# Swapping residues in an antibody against a DUF952 protein

The target, a DUF952 domain-containing protein from Actinomycetes: MIYHLAEPADWEQAHDSGAYDSSTRGIRLEQQGFIHACKDHDQLKRVAQTIYADKPQLLLLTMDEEKLEAAGLEVRYEPGDSRDPNSEVFPHIYGGAIPLDLIECERYQA

The starting antibody Fv, with heavy and light chains each numbered sequentially: VH: EVQLQESGPSLVKPSQTLSLTCSVTGVSITSAVWNWIRKFPGNKFEYMGYIDTKGRPQYNPSLKSRISFTRDTSKNQFYLKLNSVTTEDTATYYCAINTLDIWGAGTTVTVSS VL: DVVMTQSPVSLPVSLGDQASISCRSSQSVLDILGNNQLHWFLQKPGQSPKLLIYKASNRASGVPDRFSGSGSGTDFTFKISRVEAEDLGVYFCFQGLYEDATFGGGTKLEIK

A model of the two together, with the target as the first chain:
């Protein structure tokens, strides 16, 4: 299982299009080239506290890596800073927007 | 001491492929991220992309259809190919390590008939 | 596309003056690790660029403490507390967060 913090507005937009395409706060898949994810709850908590510290309402998206791969998406574990090979490693989802039926959504509980 | 040196032709004709080499000493190219940058006449820089520690390239979207990066770990070199050049590709080309910590000296390429 | 807007384009100073350069990005450059992927470079005539400040506020190795950077998200400032002759040249900001990583247009620091 890998995890993603979503803003409610981005999740609502995904319902209109049928697929989720936000990479991280304010950054779309087409700008980043992949969708950011977290490998565990510890990593998720740090992301919530750093780049979403001012956001009171977030959604927790949960995805199965095997189901993502079966749907033609690729999960790569890569440095969070692409130009610092020693930076913390995060799962990145390549291959396009994520179909909503691959995503379990719930309210994020800090 | 990490050192980088660009090499290649100084003159390329329009529609040809520009090929450049960055030679690296002082560190293995498999331990770092390697970047290509160019500077146009008029002091405008363009970031062209990088090749990561596993040899996977990432390209600036504006160049993606024409550009490729490769490397040769036994020679400790990495390479730029830019296809179908025009006079607008006239620039000084630089290679750089990681977060652009250290740059090569640069090589000036003119695209002209 | 992330647009990096640098001001001023030209900054004439007297030696010993403070200098201040602004860089704004059209989108936040705060990465998943909580770092601002905004860097400052100096290019002197006939030389390659030199990294001065990385991740908005960290001085690169060997860079004097008269150089500093500040800012977060979209608005960034580079300062020289006391300009010396060796500081003259063109200063550039660079965002390294997005696939289309981009430089600012440059600020020429020159003696008036």
């Amino acid at each position: 299982m890998i995890y993603h913090l979503a803003e409610p507005a981005d999740w609502e937009q995904a319902h209109d299009s049928g697929a989720y395409d936000s990479s991280t706060r304010g950054i779309r898949l087409e700008q980043q080239g992949f969708i950011h994810a977290c490998k565990d709850h510890d990593q998720l908590k740090r992301v919530a506290q750093t780049i979403y510290a001012d956001k009171p309402q977030l959604l927790l998206l949960t995805m199965d890596e095997e189901k993502l791969e079966a749907a033609g998406l690729e999960v790569r574990y890569e440095p969070g800073d692409s130009r610092d090979p020693n930076s913390e490693v995060f799962p990145h989802i390549y291959g396009g927007a994520i179909p909503l039926d691959l995503i379990e959504c719930e309210r994020y509980q800090a | 001491e990490v050192q980088l040196q660009e090499s290649g032709p100084s003159l390329v004709k329009p529609s040809q492929t520009l090929s450049l080499t960055c030679s690296v000493t002082g560190v293995s190219i498999t331990s770092a991220v390697w970047n290509w940058i160019r500077k146009f006449p008029g002091n405008k820089f363009e970031y062209m992309g990088y090749i990561d520690t596993k040899g996977r390239p990432q390209y600036n979207p504006s160049l993606k259809s024409r550009i490729s990066f490769t490397r040769d770990t036994s020679k400790n070199q990495f390479y730029l190919k830019l296809n179908s050049v025009t006079t607008e590709d006239t620039a000084t080309y630089y290679c750089a390590i990681n977060t652009l910590d250290i740059w090569g000296a640069g090589t000036t390429v003119t695209v002209s008939s | 596309d992330v647009v990096m807007t640098q001001s001023p384009v030209s900054l004439p100073v007297s030696l010993g003056d403070q200098a201040s350069i602004s860089c704004r990005s059209s989108q936040s450059v705060l990465d998943i690790l909580g770092n601002n992927q905004l860097h400052w470079f100096l290019q002197k005539p006939g030389q390659s660029p030199k990294l001065l400040i990385y991740k908005a506020s960290n001085r690169a190795s060997g860079v004097p403490d008269r150089f500093s950077g500040s800012g977060s998200g979209t608005d960034f400032t580079f300062k020289i507390s006391r300009v010396e002759a060796e500081d003259l040249g063109v200063y550039f900001c660079f965002q390294g967060l997005y696939e289309d990583a981009t430089f600012g247009g440059g600020t020429k620091l020159e003696i008036k």

Every structure and binding outcome here comes from prediction, and none from measurement.

## Round 1: isoleucine in place of light Glu99

What comes of trading an acid for a hydrophobe in CDR-L3? The design scores above the start and becomes the incumbent. Glutamate only grazes the target's Glu30 to Gly33, whereas isoleucine packs against Gln31 and forms a backbone-to-backbone hydrogen bond with it. Shedding a negative charge near Glu30 may also help.

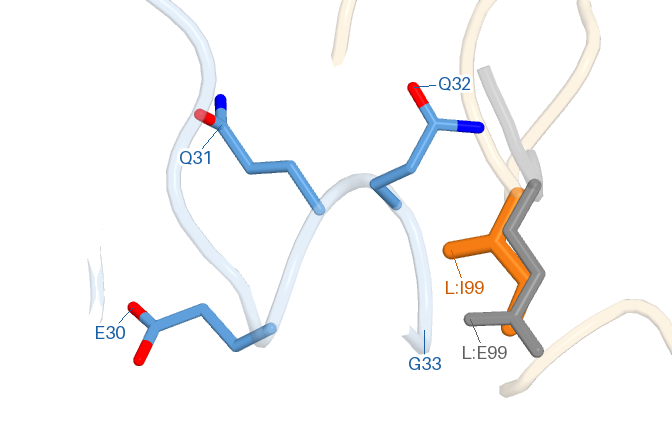
Isoleucine in place of light Glu99 beside target Glu30 to Gly33, with the old side chain gray, the new orange and the target blue. Dashes in these pictures mark polar contacts in a single prediction; the description keeps to bonds found in a majority of the models.

## Round 2: tyrosine in place of light Leu33

How does an aromatic ring fare in CDR-L1? It is predicted to bind worse. Leucine rests on the target's Gly80, Asp81 and Phe90. Tyrosine gives up Asp81 and hydrogen-bonds to the Gly80 and Glu88 backbones. Nearby, light Leu30 loses target Ile51 and light Ile32 loses Val47, suggesting that the ring displaces the loop.

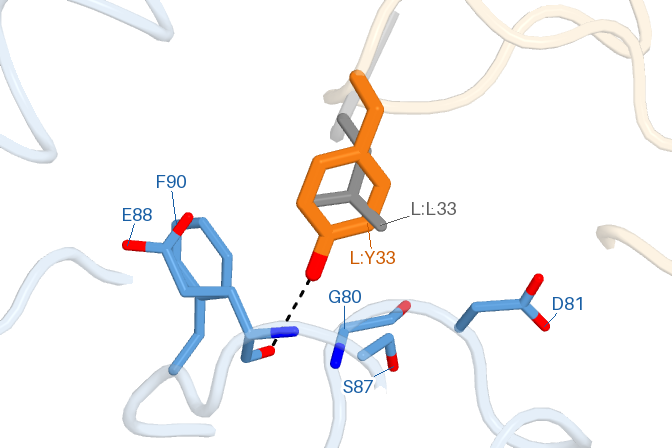
Tyrosine in place of light Leu33, near target Gly80, Asp81, Glu88 and Phe90.

## Round 3: threonine in place of light Asp31

This CDR-L1 aspartate lies near the target's Asp81, so what does removing its charge do? The variant scores below the incumbent. The like-charge pairing goes, but threonine merely brushes target Thr50 and Ile51. Elsewhere, light Ile99 stops packing on Gln31 and heavy Arg56 loses its salt bridge to Glu78. Aspartate may help shape the loop.

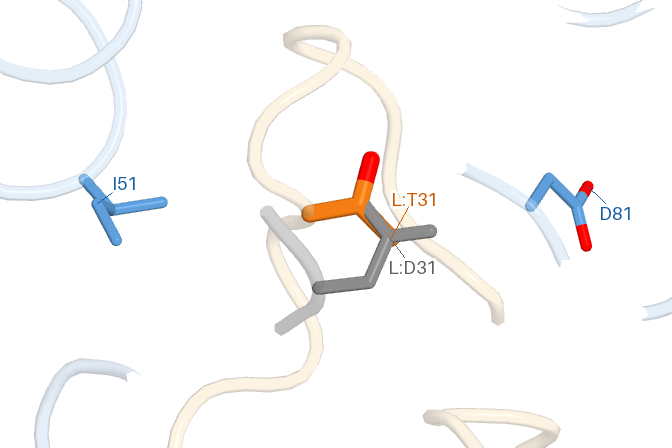
Threonine in place of light Asp31, with target Ile51 and Asp81.

## Round 4: serine in place of heavy Tyr50, leucine in place of light Ile32, lysine in place of light Leu97

What if CDR-H2, CDR-L1 and CDR-L3 change together? Predicted binding is worse. Serine loses tyrosine's contact with target Ser82, and lysine hardly reaches Ile27, where leucine packs. Light Leu32 keeps target His36 and Val47 but exchanges Gly80 and Phe90 for Thr24, Thr50 and Ile51. No single swap can be blamed.

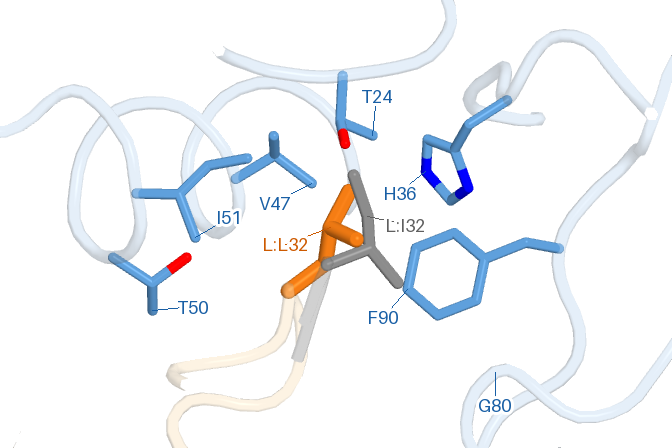
Leucine in place of light Ile32, among target Thr24, His36, Val47, Ile51 and Phe90.

## Round 5: tyrosine in place of heavy Arg56, serine in place of light Ala101

How do new hydroxyl-bearing residues in CDR-H2 and CDR-L3 fare? The pair scores above the incumbent and replaces it. Tyrosine keeps the packing on target Arg76 without the like charge, though the Glu78 salt bridge goes. Serine hydrogen-bonds to target Arg83, which alanine only skims. Heavy Lys54 also gains a hydrogen bond to the target's Tyr77 backbone. Either swap, or both, could be responsible.

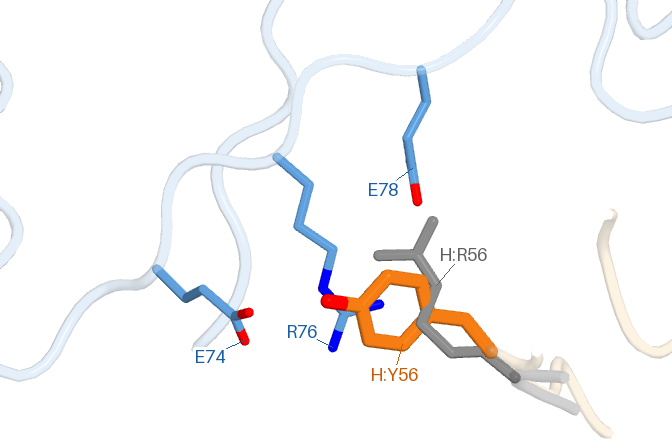
Tyrosine in place of heavy Arg56, beside target Glu74, Arg76 and Glu78.

## Round 6: proline in place of heavy Ser28, leucine in place of light Tyr98, proline in place of light Asp100

What do a CDR-H1 proline and two CDR-L3 swaps bring? The design is predicted to bind better, and all three carry forward. Neither proline site touches the target steadily, before or after, and leucine keeps tyrosine's packing on target Ile27 while dropping Gln31. The contacts do not explain the gain, though prolines might stiffen the loops.

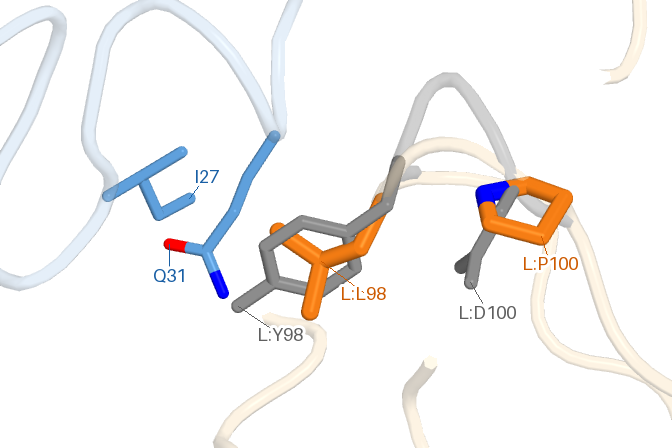
Leucine in place of light Tyr98 and proline in place of light Asp100, with target Ile27 and Gln31.

## Round 7: phenylalanine in place of light Asp31, glutamine in place of light Leu33

What happens when the polar and nonpolar positions in CDR-L1 trade character? The result scores far below the incumbent. Phenylalanine packs on target His36 and Gly80, but glutamine abandons leucine's Gly80, Asp81 and Phe90 patch. Light Ile32 loses target Thr24 and His36, so the loop appears to have shifted.

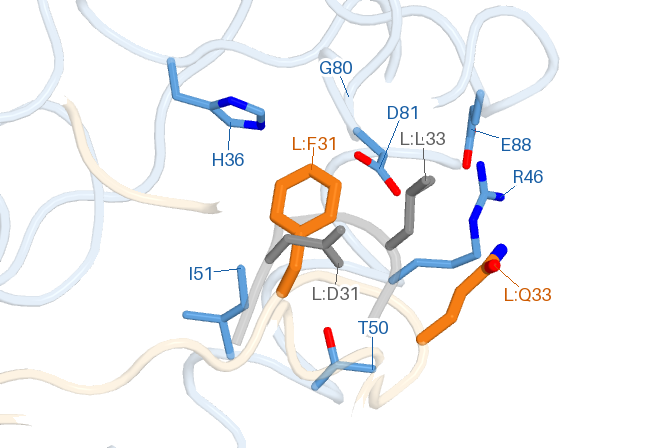
Phenylalanine in place of light Asp31 and glutamine in place of light Leu33, near target His36, Gly80 and Asp81, with the old binder laid onto the new pose.

## Round 8: proline in place of heavy Tyr56, asparagine in place of light Ile32, isoleucine in place of light Leu33

How does a CDR-H2 proline combine with a reworked CDR-L1? The design is predicted to bind far worse. Proline still meets target Arg76. Light Ile32 nestles among target Thr24, His36, Val47, Ile51 and Phe90, but asparagine holds only His36, adding a hydrogen bond. Light Ile33 retains just Phe90. Lost nonpolar packing is a plausible cause.

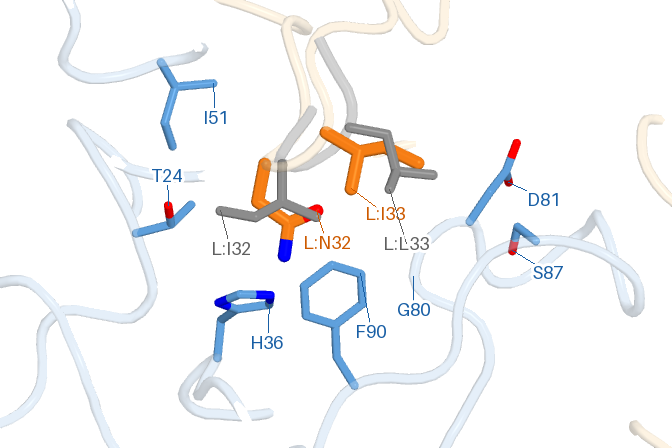
Asparagine in place of light Ile32 and isoleucine in place of light Leu33, near target His36, Ile51 and Phe90.

## Round 9: serine in place of heavy Asn35, phenylalanine in place of heavy Tyr56, lysine in place of light Phe94

What follows from swaps in CDR-H1, CDR-H2 and CDR-L3? They score far below the incumbent. Phenylalanine preserves the packing on target Arg76, so the likelier trouble is at Arg83. Serine loses asparagine's hydrogen bond to it, lysine puts a positive charge beside it, and its bond to the light Gly96 backbone disappears.

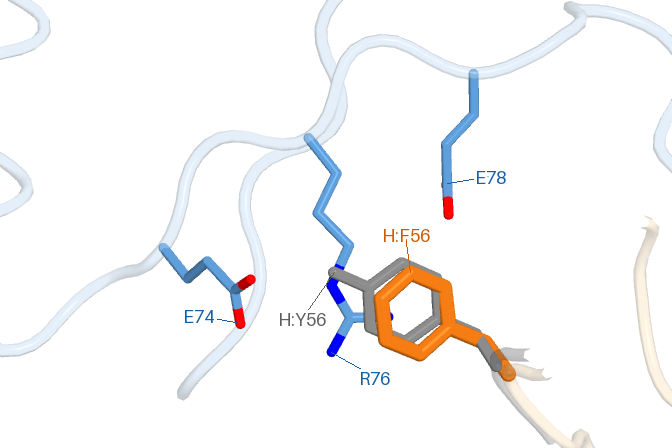
Phenylalanine in place of heavy Tyr56, beside target Glu74, Arg76 and Glu78.

## Round 10: valine in place of heavy Asn98

What does a branched hydrophobe do in CDR-H3? Predicted binding is far worse. Asparagine lightly touches target Arg83 and Pro85, and valine only Arg83. So small a change in contacts leaves the drop unexplained; asparagine may support the loop's shape.

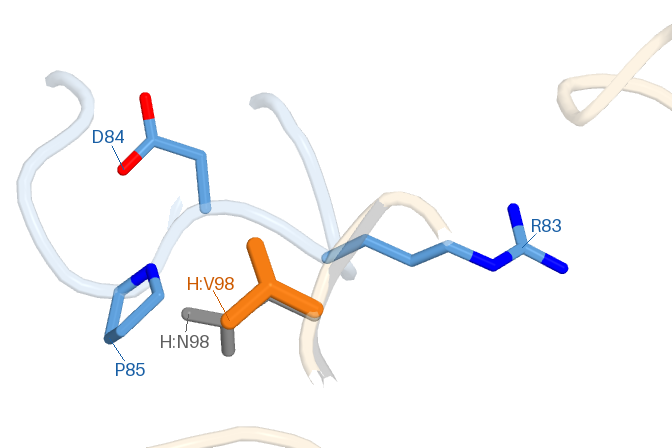
Valine in place of heavy Asn98, near target Arg83, Asp84 and Pro85.

## Round 11: isoleucine in place of heavy Ser31, histidine in place of heavy Lys54, histidine in place of light Leu33

How does a CDR-H1 isoleucine fare alongside histidines in CDR-H2 and CDR-L1? The trio scores below the incumbent. Isoleucine, like serine, only grazes target Pro85. Heavy His54 lacks lysine's hydrogen bond to the target's Tyr77 backbone, and light His33 keeps Gly80 and Phe90 but loses Asp81. Either loss could matter.

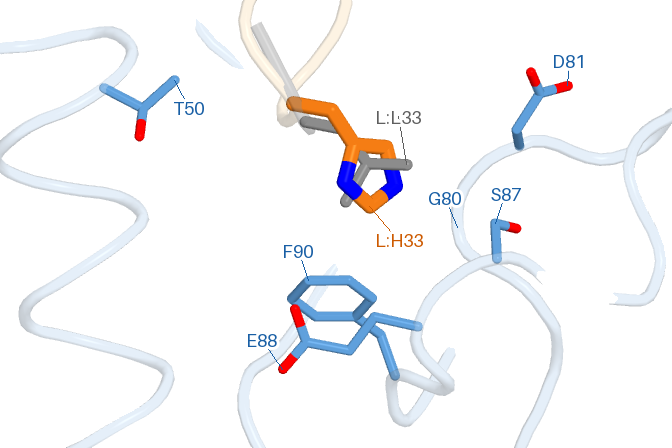
Histidine in place of light Leu33, near target Gly80, Asp81 and Phe90.

## Round 12: glutamine in place of heavy Thr53, lysine in place of light Leu33

With target acids nearby, how does a CDR-L1 lysine do, paired with a CDR-H2 glutamine? The design is predicted to bind far worse. Glutamine packs on target Pro85, as threonine does. Lysine lies against Glu88 and Phe90 without forming a salt bridge, and leaves Gly80 and Asp81. Leucine's shape may matter more here than charge.

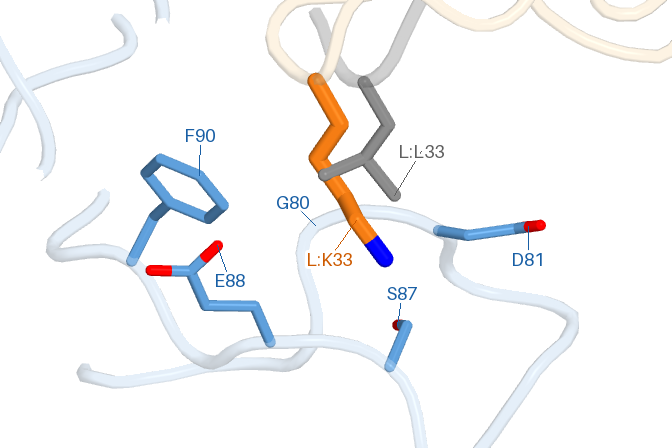
Lysine in place of light Leu33, near target Gly80, Asp81, Glu88 and Phe90.

## Round 13: phenylalanine in place of heavy Tyr56, proline in place of light Leu98, serine in place of light Ile99

What if two CDR-L3 side chains shrink and CDR-H2 loses a hydroxyl? The variant scores far below the incumbent. All three contacts loosen: phenylalanine with target Arg76, proline with Ile27, and serine with Gln31. The backbone hydrogen bond to Gln31 and the packing on Gln32 also vanish.

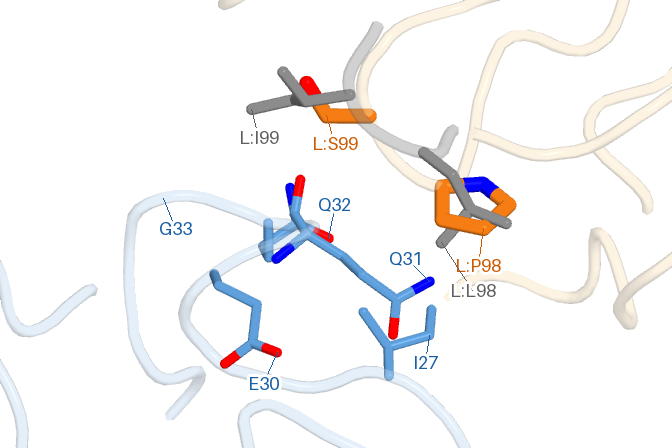
Proline in place of light Leu98 and serine in place of light Ile99, beside target Ile27, Gln31 and Gln32.

## Round 14: glutamine in place of light Leu97, threonine in place of light Ile99

How does a more polar CDR-L3 perform? It is predicted to bind far worse. Glutamine gives up leucine's packing on target Ile27. Threonine, though branched like isoleucine, scarcely touches Gln31 and lacks the backbone bond. This surface seems to favor nonpolar bulk.

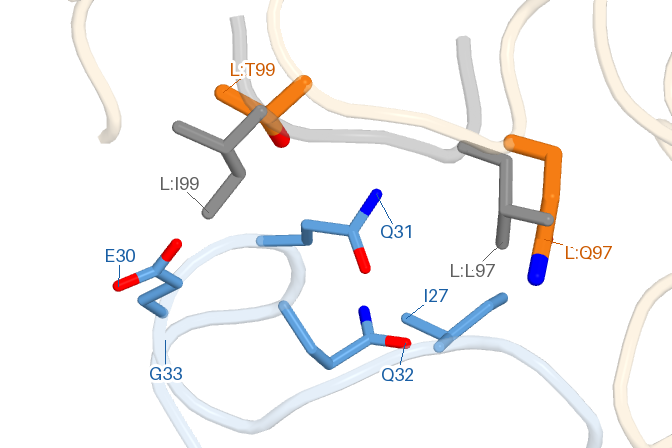
Glutamine in place of light Leu97 and threonine in place of light Ile99, beside target Ile27, Gln31 and Gln32.

## Round 15: glycine in place of heavy Ala32

What does removing a methyl group from CDR-H1 do? The design scores about level with the incumbent, which stays. Both residues only brush target Pro85, so the methyl probably contributes little.

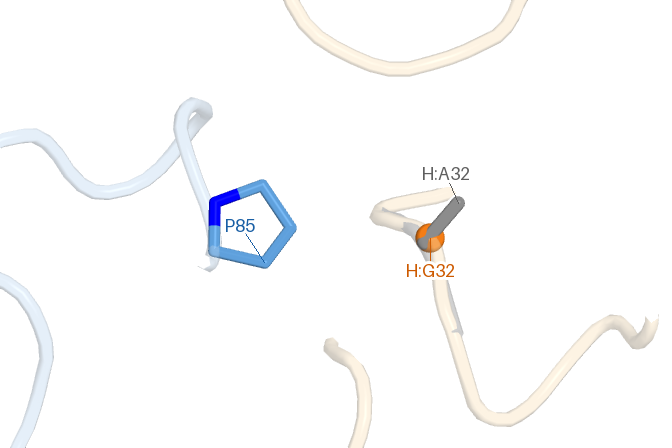
Glycine in place of heavy Ala32, near target Pro85.

## What this target wants

The best design comes from round 6 and scores far above the start, with a confidently predicted interface. It carries heavy Pro28 and Tyr56, and light Leu98, Ile99, Pro100 and Ser101.

Its sequence: VH: EVQLQESGPSLVKPSQTLSLTCSVTGVPITSAVWNWIRKFPGNKFEYMGYIDTKGYPQYNPSLKSRISFTRDTSKNQFYLKLNSVTTEDTATYYCAINTLDIWGAGTTVTVSS VL: DVVMTQSPVSLPVSLGDQASISCRSSQSVLDILGNNQLHWFLQKPGQSPKLLIYKASNRASGVPDRFSGSGSGTDFTFKISRVEAEDLGVYFCFQGLLIPSTFGGGTKLEIK

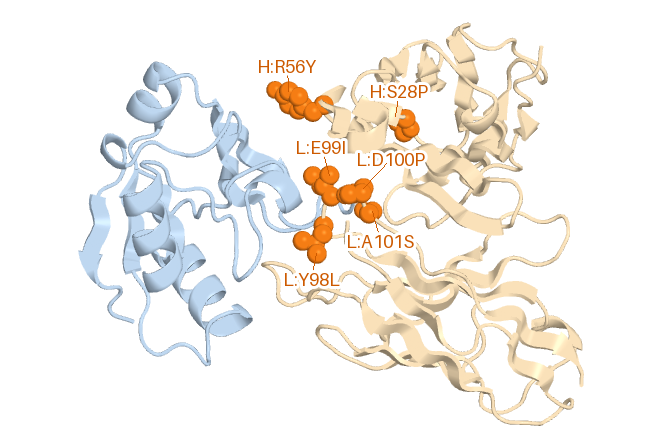
The final complex, with the target pale blue, the binder pale orange and side chains that differ from the start as orange spheres.

The predictions favor aliphatic side chains on two light-chain loops. In CDR-L1, Ile32 sits among target Thr24, His36, Val47, Ile51 and Phe90, while Leu33 covers Gly80, Asp81 and Phe90. In CDR-L3, Leu97 and Leu98 meet target Ile27, and Ile99 lies along Gln31 and Gln32.

Around target Arg83, they favor uncharged hydrogen-bond partners: heavy Asn35 and Tyr47, light Ser101 and the light Gly96 backbone. Heavy Tyr50, Lys54 and Tyr56 extend the interface to target Ser82, Tyr77 and Arg76, while light Gln37 and Lys55 engage Asp81.

The predictions argue against polar replacements for the aliphatic residues, a ring at light 33 and positive charge beside target Arg83, though much of that evidence comes from combined swaps. They also favor keeping light Asp31 and heavy Asn98, whose contacts look unpromising but whose individual replacements score below the incumbent.